Biochemist: What stands out on this target is one leucine in a strand near its start, because a strand and a helix of the starting binder both rest on it. The target is the general transcription and DNA repair factor IIH subunit TFB5, from Chlorella.
Target sequence: MVQATHGVLITGDVVLIEFIRSLNEEQPPKERFIIKDLGEKNLFIKDKKVEFVQKKVAEWQQSLRFEPKKDQQQQQQQ
Starting binder, 87 residues: MNFLELFEFEGDIEEMMEENKDEFEEFMEELLKETGLSEGALLFMDWDDLNEVAEKIYEKNPKKYSKVFVIFLLYFHDLFEELKKKQ

This is the structural model for those sequences.
């Protein structure tokens, strides 16, 4: 029955949600986790996959900010 | 910029609406005020525009509205999908 619903709503900005959509499409059909796509900023996902998604989001966000050799340094010389 | 918020949901939508009836009615009253529309007229809004208004109401009291926000999205998404089939 589709009447009983179990999962977690993820709310986030459009870029974050697009990343998660792409992540879901990368999974084998058995491992896909989006139960319902609820719009640009909301996804309803399987609760067993929440930790996986959180980890992938954190890794993705870190990859956007970490550079092996920074030319962007914080300068607080005053 | 990248915001992630998580809300656990388990149950039948109709049961969850009944269990959270006071908060859901309060949420819906706020939604109707913000849009200036009747309940039926909400179904003619753009889905993402409706969600944006609903999110603003949820943000006024996230602890109170966390479950009903999820219930709202699940329930109205089904209604919007049914309307598309009638076109």
């Amino acid at each position: 029955m589709v009447q009983a619903t179990h999962g977690v709503l993820i709310t986030g900005d459009v870029v974050l949600i697009e990343f998660i959509r792409s992540l879901n499409e990368e999974q084998p059909p058995k491992e896909r986790f989006i139960i319902k796509d609820l719009g640009e900023k909301n996804l309803f996902i399987k609760d067993k996959k929440v930790e996986f998604v959180q980890k992938k989001v954190a890794e993705w966000q870190q990859s956007l900010r970490f550079e092996p050799k920074k030319d962007q340094q914080q300068q607080q010389q005053q | 910029m990248n915001f992630l918020e998580l809300f656990e949901f388990e149950g039948d939508i109709e049961e969850m609406m009944e269990e959270n009836k006071d908060e859901f009615e309060e949420f819906m009253e706020e939604l109707l005020k913000e849009t200036g529309l009747s309940e039926g007229a909400l179904l003619f809004m753009d889905w993402d525009d409706l969600n944006e208004v609903a999110e603003k109401i949820y943000e006024k009291n996230p602890k109170k509205y966390s479950k009903v926000f999820v219930i709202f999205l699940l329930y109205f998404h089904d209604l919007f999908e049914e309307l598309k089939k009638k076109q």
That leucine is the target's Leu9. What surrounds it?

Structural biologist: The binder's first strand, residues 4 to 11, pairs with the target strand running from Thr5 to Thr11. The binder's Phe7 lies on Leu9, and so do Phe69, Val70 and Leu73 from its last helix. Its third helix reaches Leu38, Glu40 and Lys41 of the target. Every structure and every effect on binding here is a model's reasonable guess; none has been measured.

Biochemist: Start with Phe3, in the loop before the strand, and Glu8, within it. I'd welcome your opinion on whether F3L plus E8M pushes the affinity of the binder up or down.

Structural biologist: Neither direction, it seems; the prediction is level, so the starting design stays the running best. Phe3 only grazes the target around Thr11 to Leu16, and leucine does much the same. Glu8 sits near the target's Asp47, like charge facing like. Methionine removes that and rests on Val8, with no visible gain.

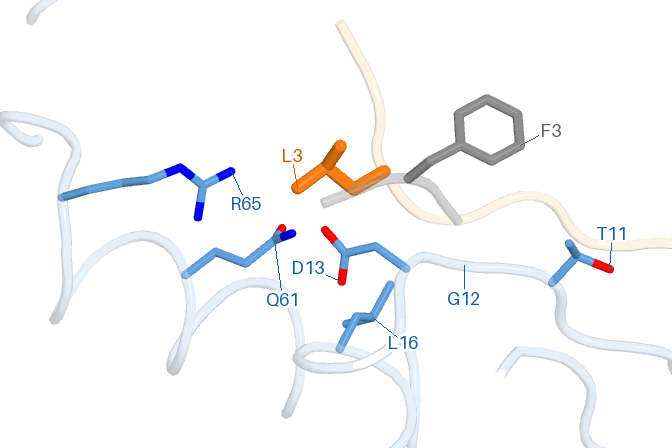
F3L in close-up, with target residues Thr11, Gly12, Asp13, Leu16, Gln61 and Arg65; the old side chain is gray, the new one orange and the target blue. Here and below, any dashes link polar atoms that lie close in one sampled model; only those that persist from model to model count as bonds in the text.

Biochemist: Next, Phe7 in the strand and Trp47 in the third helix. Is binding to the target enhanced by the F7H, W47F variant?

Structural biologist: No, essentially unaltered by prediction, and not carried forward. His7 keeps both the backbone pairing with Leu9 and the contact with its side chain. Trp47 gives its side chain's hydrogen bond to the backbone of the target's Leu38; Phe47 loses that bond but still covers Leu38. Probably enough nonpolar contact survives at both places.

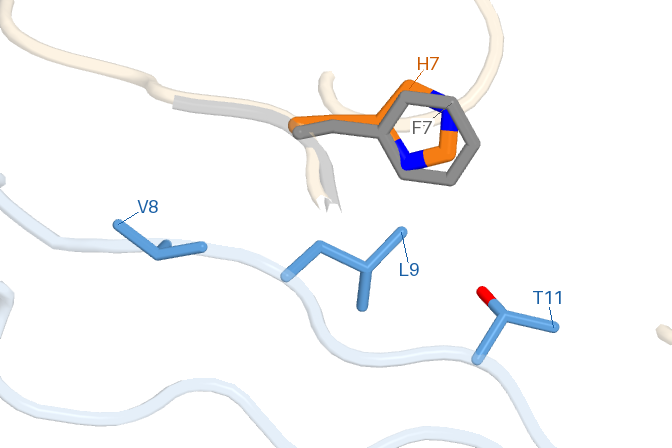
F7H in close-up, with target residues Val8, Leu9 and Thr11.

Biochemist: Position 7 again, with Leu74 on the last helix. Verdict on F7E plus L74I?

Structural biologist: Detrimental, by prediction; the running best is unchanged. Glu7 keeps the backbone pairing but loses the side-chain contact with Leu9, and a charged group likely suits that greasy spot poorly. Ile74 still meets the target's Phe44 but trades Leu38 for Lys36. The two mutations came together, so the blame can't be divided.

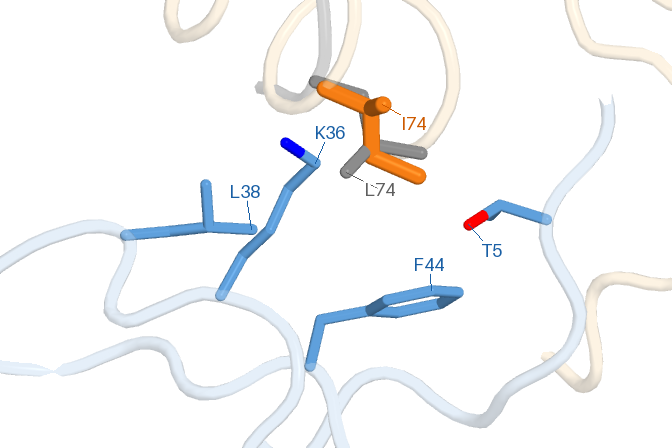
L74I in close-up, with target residues Thr5, Lys36, Leu38 and Phe44.

Biochemist: Describe the change in predicted affinity resulting from F3Y plus E5I, in the loop and at the start of the strand.

Structural biologist: Predicted affinity holds steady, and the running best stands. Tyr3 grazes Thr11, Gly12 and Leu16, much as Phe3 does. Ile5 keeps Glu5's backbone pairing with the target's Thr11 and adds side-chain contact there. That extra touch is probably too small to matter.

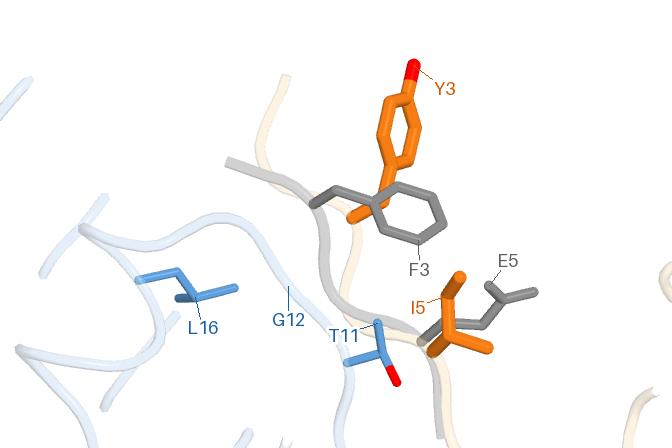
F3Y and E5I in close-up, with target residues Thr11, Gly12 and Leu16.

Biochemist: I'm deciding whether to order the N2D, F7H variant of this binder. Does it bind the target better or worse than the running best?

Structural biologist: Neither; it's predicted to be about the same, so nothing is carried forward. Asn2, in the leading loop, brushes Asp13, Leu16 and their neighbors, while Asp2 has no lasting contact. His7 again holds Leu9 through backbone and side chain. The loose contact at position 2 probably carries little weight.

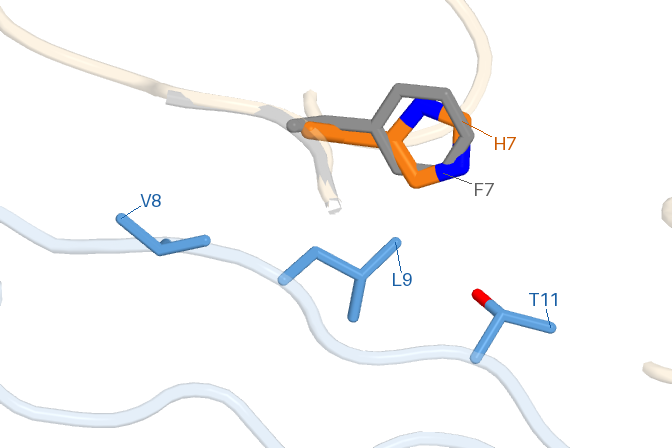
F7H, here paired with N2D, in close-up with target residues Val8, Leu9 and Thr11.

Biochemist: Phe9 is in the strand, and Glu55 is on the third helix, bridged to the target's Lys41. I'd welcome your opinion on whether F9I plus E55R pushes the affinity up or down.

Structural biologist: Neither, as far as the model can tell; the running best remains. Ile9 keeps the pairing with Gly7 and the contact with Phe44 but loses Thr5. Arg55 gives up the salt bridge, as its positive charge must beside a lysine, and hydrogen-bonds to Thr11 instead. That new bond may offset the lost one.

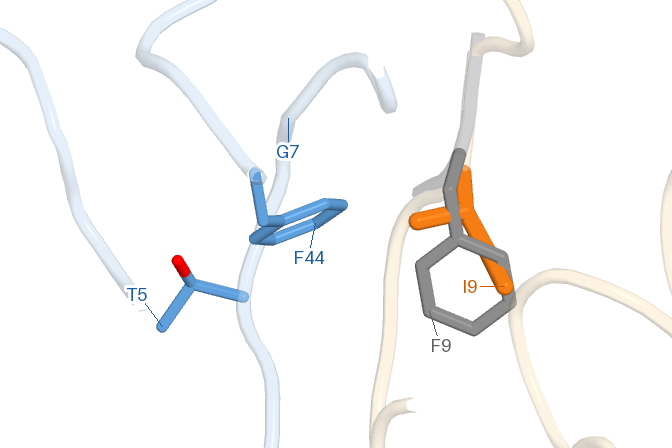
F9I in close-up, with target residues Thr5, Gly7 and Phe44.

Biochemist: Is binding enhanced by the E5I, L6V variant, two neighbors in the strand?

Structural biologist: No, it's predicted to be essentially unaltered, and the running best holds. The contacts do shift. Ile5 now touches Val8 and loses its pairing with Thr11, while Val6 pairs with Leu9 and leaves Val8, Ile10 and Gln54. Leu4 and Phe7 lose contacts, but Phe3 gains Ile10, Ile20 and Val53. The gains and losses may roughly cancel.

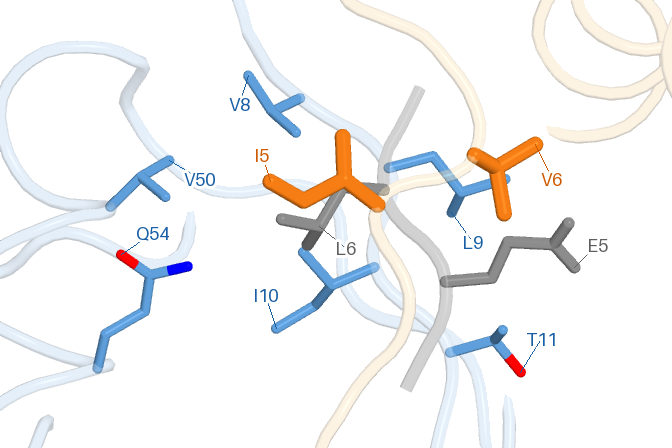
L6V and E5I, with the old binder laid onto the new pose, and target residues Val8, Leu9, Ile10, Thr11, Val50 and Gln54.

Biochemist: Verdict on D12E, in the loop after the strand, plus G40K on the second helix?

Structural biologist: Neutral, on the prediction, with no change to the running best. Glu12 keeps Asp12's contact with the target's Gln3 and reaches Ala4 as well. Position 40 has no lasting contact with the target before or after. A slightly longer acid at the rim probably adds little.

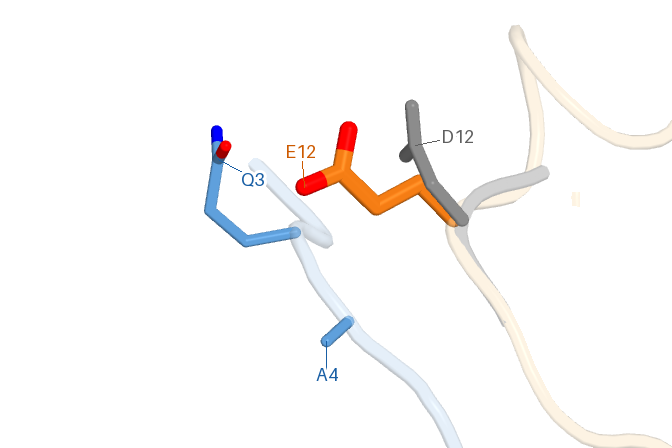
D12E in close-up, with target residues Gln3 and Ala4.

Biochemist: Describe the change in predicted affinity resulting from L4A plus W47F. Leu4 opens the strand, against Ile10 and Leu16.

Structural biologist: Predicted affinity holds steady; the running best is kept. Ala4 only skims Thr11, Gly12 and Leu16, and Phe47 again keeps Leu38 without the hydrogen bond. Losing that much nonpolar surface at position 4 would normally be expected to cost something, and the contacts don't explain why it doesn't here.

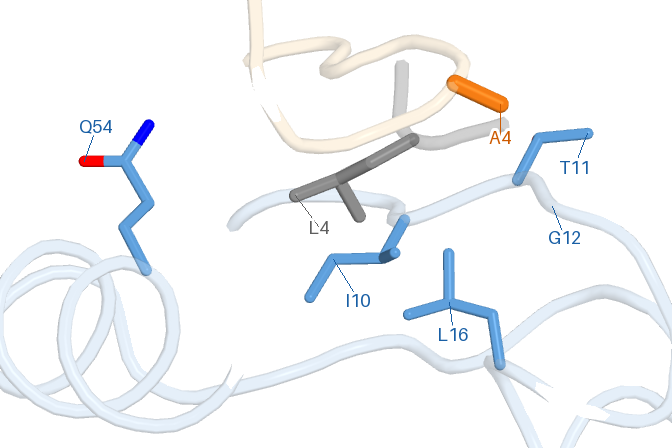
L4A in close-up, with target residues Ile10, Thr11, Gly12, Leu16 and Gln54.

Biochemist: I'm deciding whether to order the D48L, F69K variant, which changes the third and last helices. Better or worse than the running best?

Structural biologist: Worse; binding is predicted to drop, and the running best stays. Asp48 hydrogen-bonds to the backbone of the target's Glu40 despite the like charges, whereas Leu48 only meets Gly39. Lys69 leaves Leu9 for hydrogen bonds to Thr11 and Asn42, and Leu73 lets go of Leu9 too. Swapping a greasy ring for a charge beside Leu9 is a likely cost, though the pair hides its share.

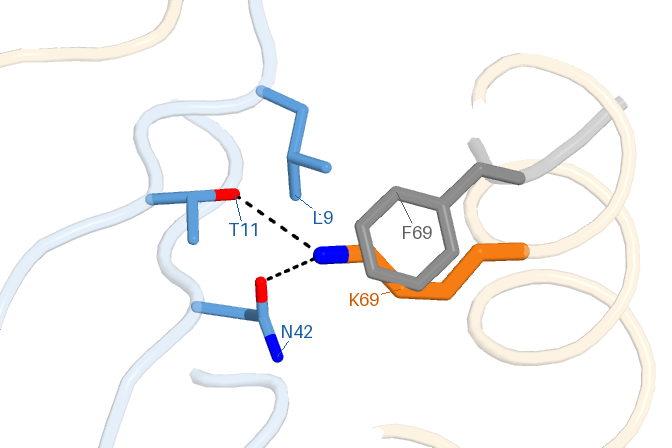
F69K in close-up, with target residues Leu9, Thr11 and Asn42.

Biochemist: Two more residues on the last helix, both against Leu9. I'd welcome your opinion on whether V70I plus L73I pushes the affinity up or down.

Structural biologist: Down, by prediction, so neither is kept. Ile70 holds Leu9 and adds Phe44. Ile73 loses Leu9 and Asn42 and touches Leu38 instead. Since both residues stay nonpolar, shape probably matters here as well as greasiness, but which mutation does the harm is open.

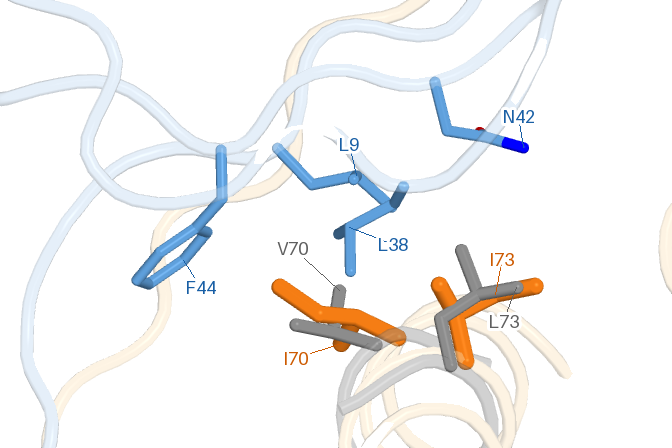
L73I and V70I in close-up, with target residues Leu9, Leu38, Asn42 and Phe44.

Biochemist: Is binding to the target enhanced by the L6F, E55Q variant? Leu6 lies against Val8, Ile10 and Gln54.

Structural biologist: Yes, enhanced, by prediction, and both mutations join the running best. Phe6 keeps all three contacts and adds Val50 and Val53 on the target's helix. Gln55 swaps the salt bridge for hydrogen bonds to Thr11 and Asn42 while still touching Lys41. The larger nonpolar ring plausibly helps, but the glutamine may share the credit.

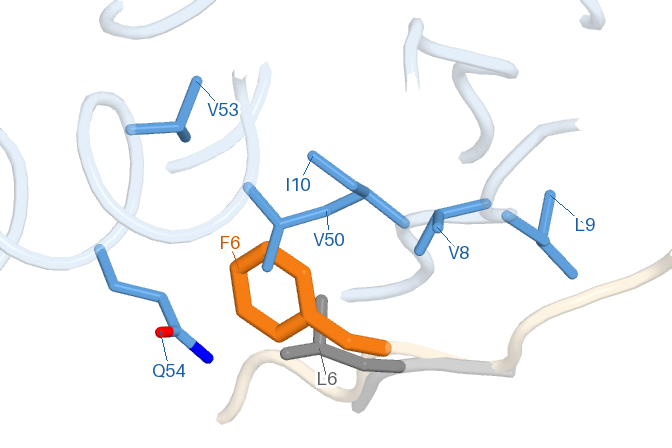
L6F in close-up, with target residues Val8, Leu9, Ile10, Val50, Val53 and Gln54.

Biochemist: From that new running best, verdict on F3K plus Q55G?

Structural biologist: Detrimental, the model predicts; the running best stays. Phe3 now touches Gly12 and pairs with Asp13 through its backbone, and Lys3 merely skims that region. Gly55 has no side chain to replace glutamine's hydrogen bonds. Losing those polar contacts is a likely reason, shared in unknown proportion with position 3.

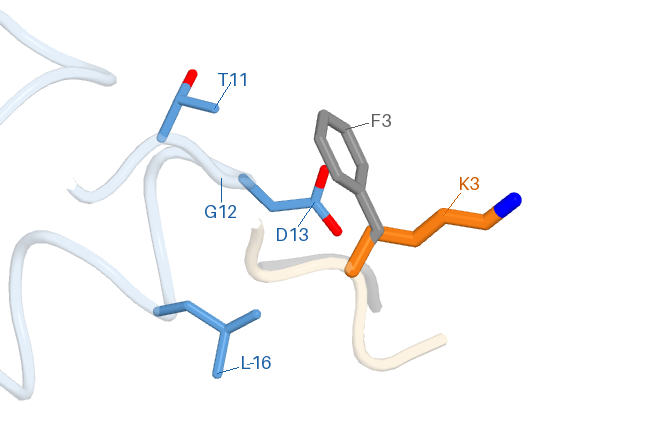
F3K in close-up, with target residues Thr11, Gly12, Asp13 and Leu16.

Biochemist: Describe the change in predicted affinity resulting from N51A, on the third helix, plus K67Y, on the last.

Structural biologist: Predicted affinity rises, and both are carried forward. The contacts don't explain it. Asn51 hydrogen-bonds to the backbone of Leu38 and to Asn42, and Ala51 just skims Leu38. Neither Lys67 nor Tyr67 has a lasting contact with the target. Any benefit may lie within the binder itself, which these contacts can't show.

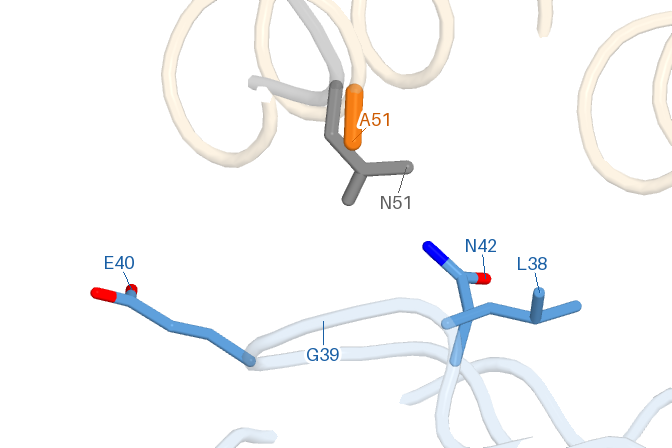
N51A in close-up, with target residues Leu38, Gly39, Glu40 and Asn42.

Biochemist: I'm deciding whether to order the E59D, L74M variant. Better or worse than the running best?

Structural biologist: Far worse; predicted binding drops sharply, and the running best is untouched. Yet Met74 keeps Lys36 and Phe44 and adds Leu38, so its own contacts don't account for the fall. Asp59, one carbon shorter, loses a faint touch on Lys41. Gln55 also loses its bond to Thr11, but what drives the drop is unclear.

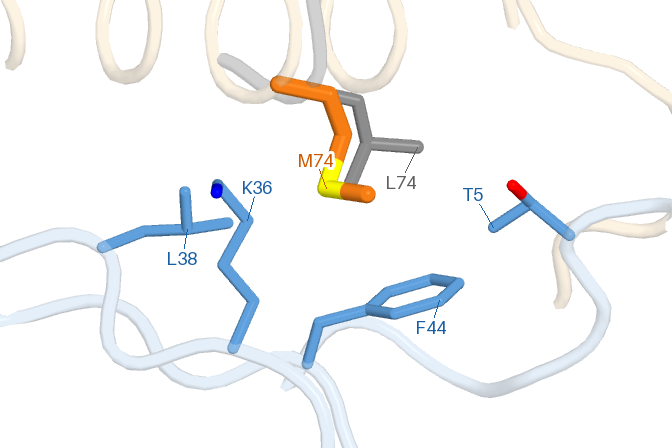
L74M in close-up, with target residues Thr5, Lys36, Leu38 and Phe44.

Biochemist: Back to positions 7 and 48. I'd welcome your opinion on whether F7I plus D48N pushes the affinity up or down.

Structural biologist: Up, by prediction, and both mutations enter the running best. Ile7 keeps the backbone pairing and the contact with Leu9, though it loses Thr11. Asp48 was a negative charge near the target's Glu40, and neutral Asn48 removes that clash, a plausible help. Glu52 also gains a salt bridge with Lys41. The pair can't be separated.

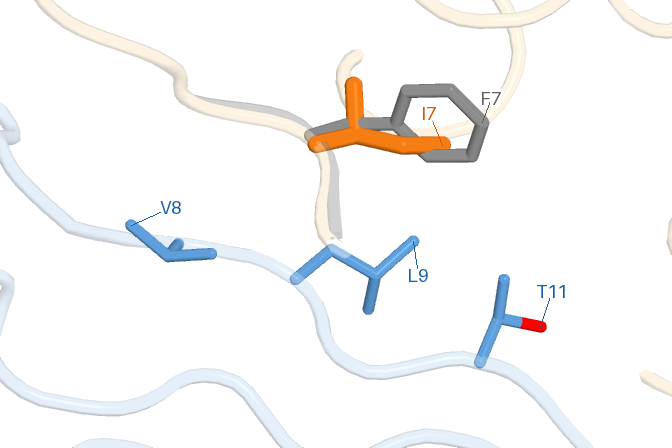
F7I in close-up, with target residues Val8, Leu9 and Thr11.

Biochemist: Is binding enhanced by the W47F, V70W variant?

Structural biologist: No, it's predicted to be greatly diminished, and the running best stays. Trp70 still covers Leu9 and adds Thr11, but Ile7 loses Leu9 and Glu52 loses its salt bridge. W47F looked harmless in two earlier pairs, on the starting design, so suspicion falls on V70W. Tryptophan is probably too bulky for valine's place.

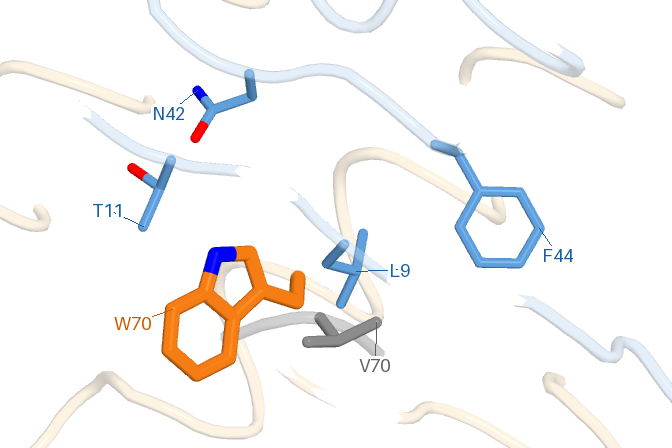
V70W in close-up, with target residues Leu9, Thr11, Asn42 and Phe44.

Biochemist: Verdict on E5S plus L73E?

Structural biologist: Strongly detrimental, by prediction, with nothing carried forward. Ser5 keeps the backbone pairing with Thr11. Leu73 touches Leu9, Leu38 and Asn42, and Glu73 keeps only Asn42. A charge in place of a nonpolar side chain is the likelier culprit, though the two weren't tested apart.

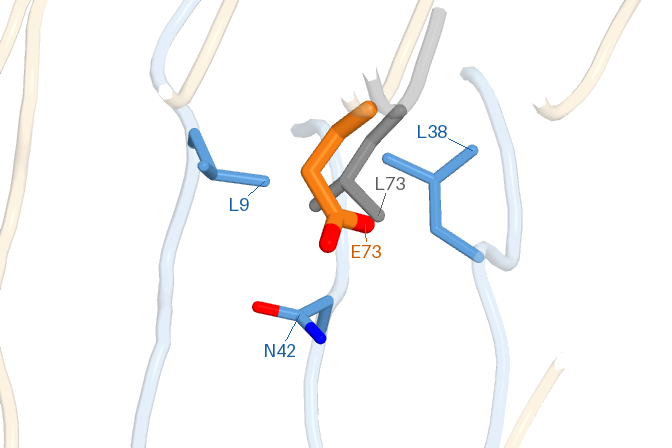
L73E in close-up, with target residues Leu9, Leu38 and Asn42.

Biochemist: Describe the change in predicted affinity resulting from F9A plus E52W.

Structural biologist: Predicted affinity falls a long way, and the running best stands. Ala9 keeps the pairing with Gly7 but loses Thr5 and Phe44. Trp52 lies on Lys41 but can't form glutamate's salt bridge. Lost nonpolar surface and lost charge pairing could both contribute.

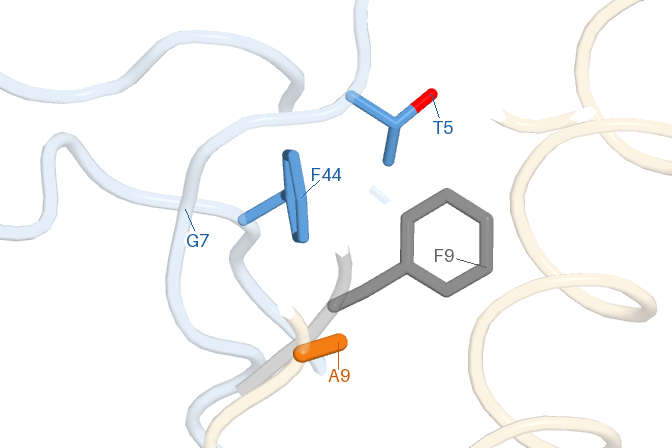
F9A in close-up, with target residues Thr5, Gly7 and Phe44.

Biochemist: So which design finishes as the overall best?

Structural biologist: The one from the F7I, D48N round. It carries L6F, F7I, D48N, N51A, E55Q and K67Y, and is predicted to bind far better than the start.
Final binder: MNFLEFIEFEGDIEEMMEENKDEFEEFMEELLKETGLSEGALLFMDWNDLAEVAQKIYEKNPKKYSYVFVIFLLYFHDLFEELKKKQ

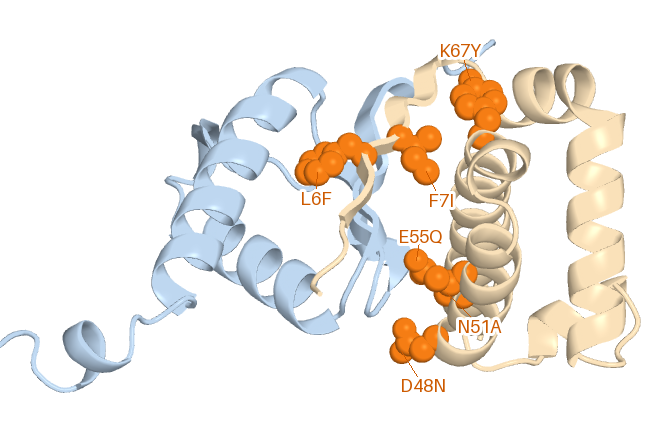
The whole final complex, target pale blue and binder pale orange, with the side chains that differ from the start as orange spheres.

Biochemist: What does this target want from a binder?

Structural biologist: The predictions favor a strand paired with Thr5 to Thr11, carrying nonpolar side chains at the binder's positions 6 and 9. Phenylalanine at 6 reaches Val50 and Val53. At 9, isoleucine was tolerated, while alanine appeared in a much weaker pair. Position 7 accepts phenylalanine, histidine or isoleucine over Leu9, but glutamate came with a loss.

Biochemist: And the helices?

Structural biologist: On the last helix, keep Phe69, Val70, Leu73 and Leu74 against Leu9, Leu38 and Phe44. Every change tried there came in a weaker pair, even some that stayed nonpolar, so avoid charge and be wary of reshaping. On the third helix, the best design has glutamine at 55 for Thr11 and Asn42, glutamate at 52 for Lys41, and uncharged asparagine at 48 near Glu40. The edges, at positions 2, 3 and 12, look more forgiving, although F3K sat in a losing pair. Since every round changed two residues, these are leanings from predictions, and each deserves testing alone.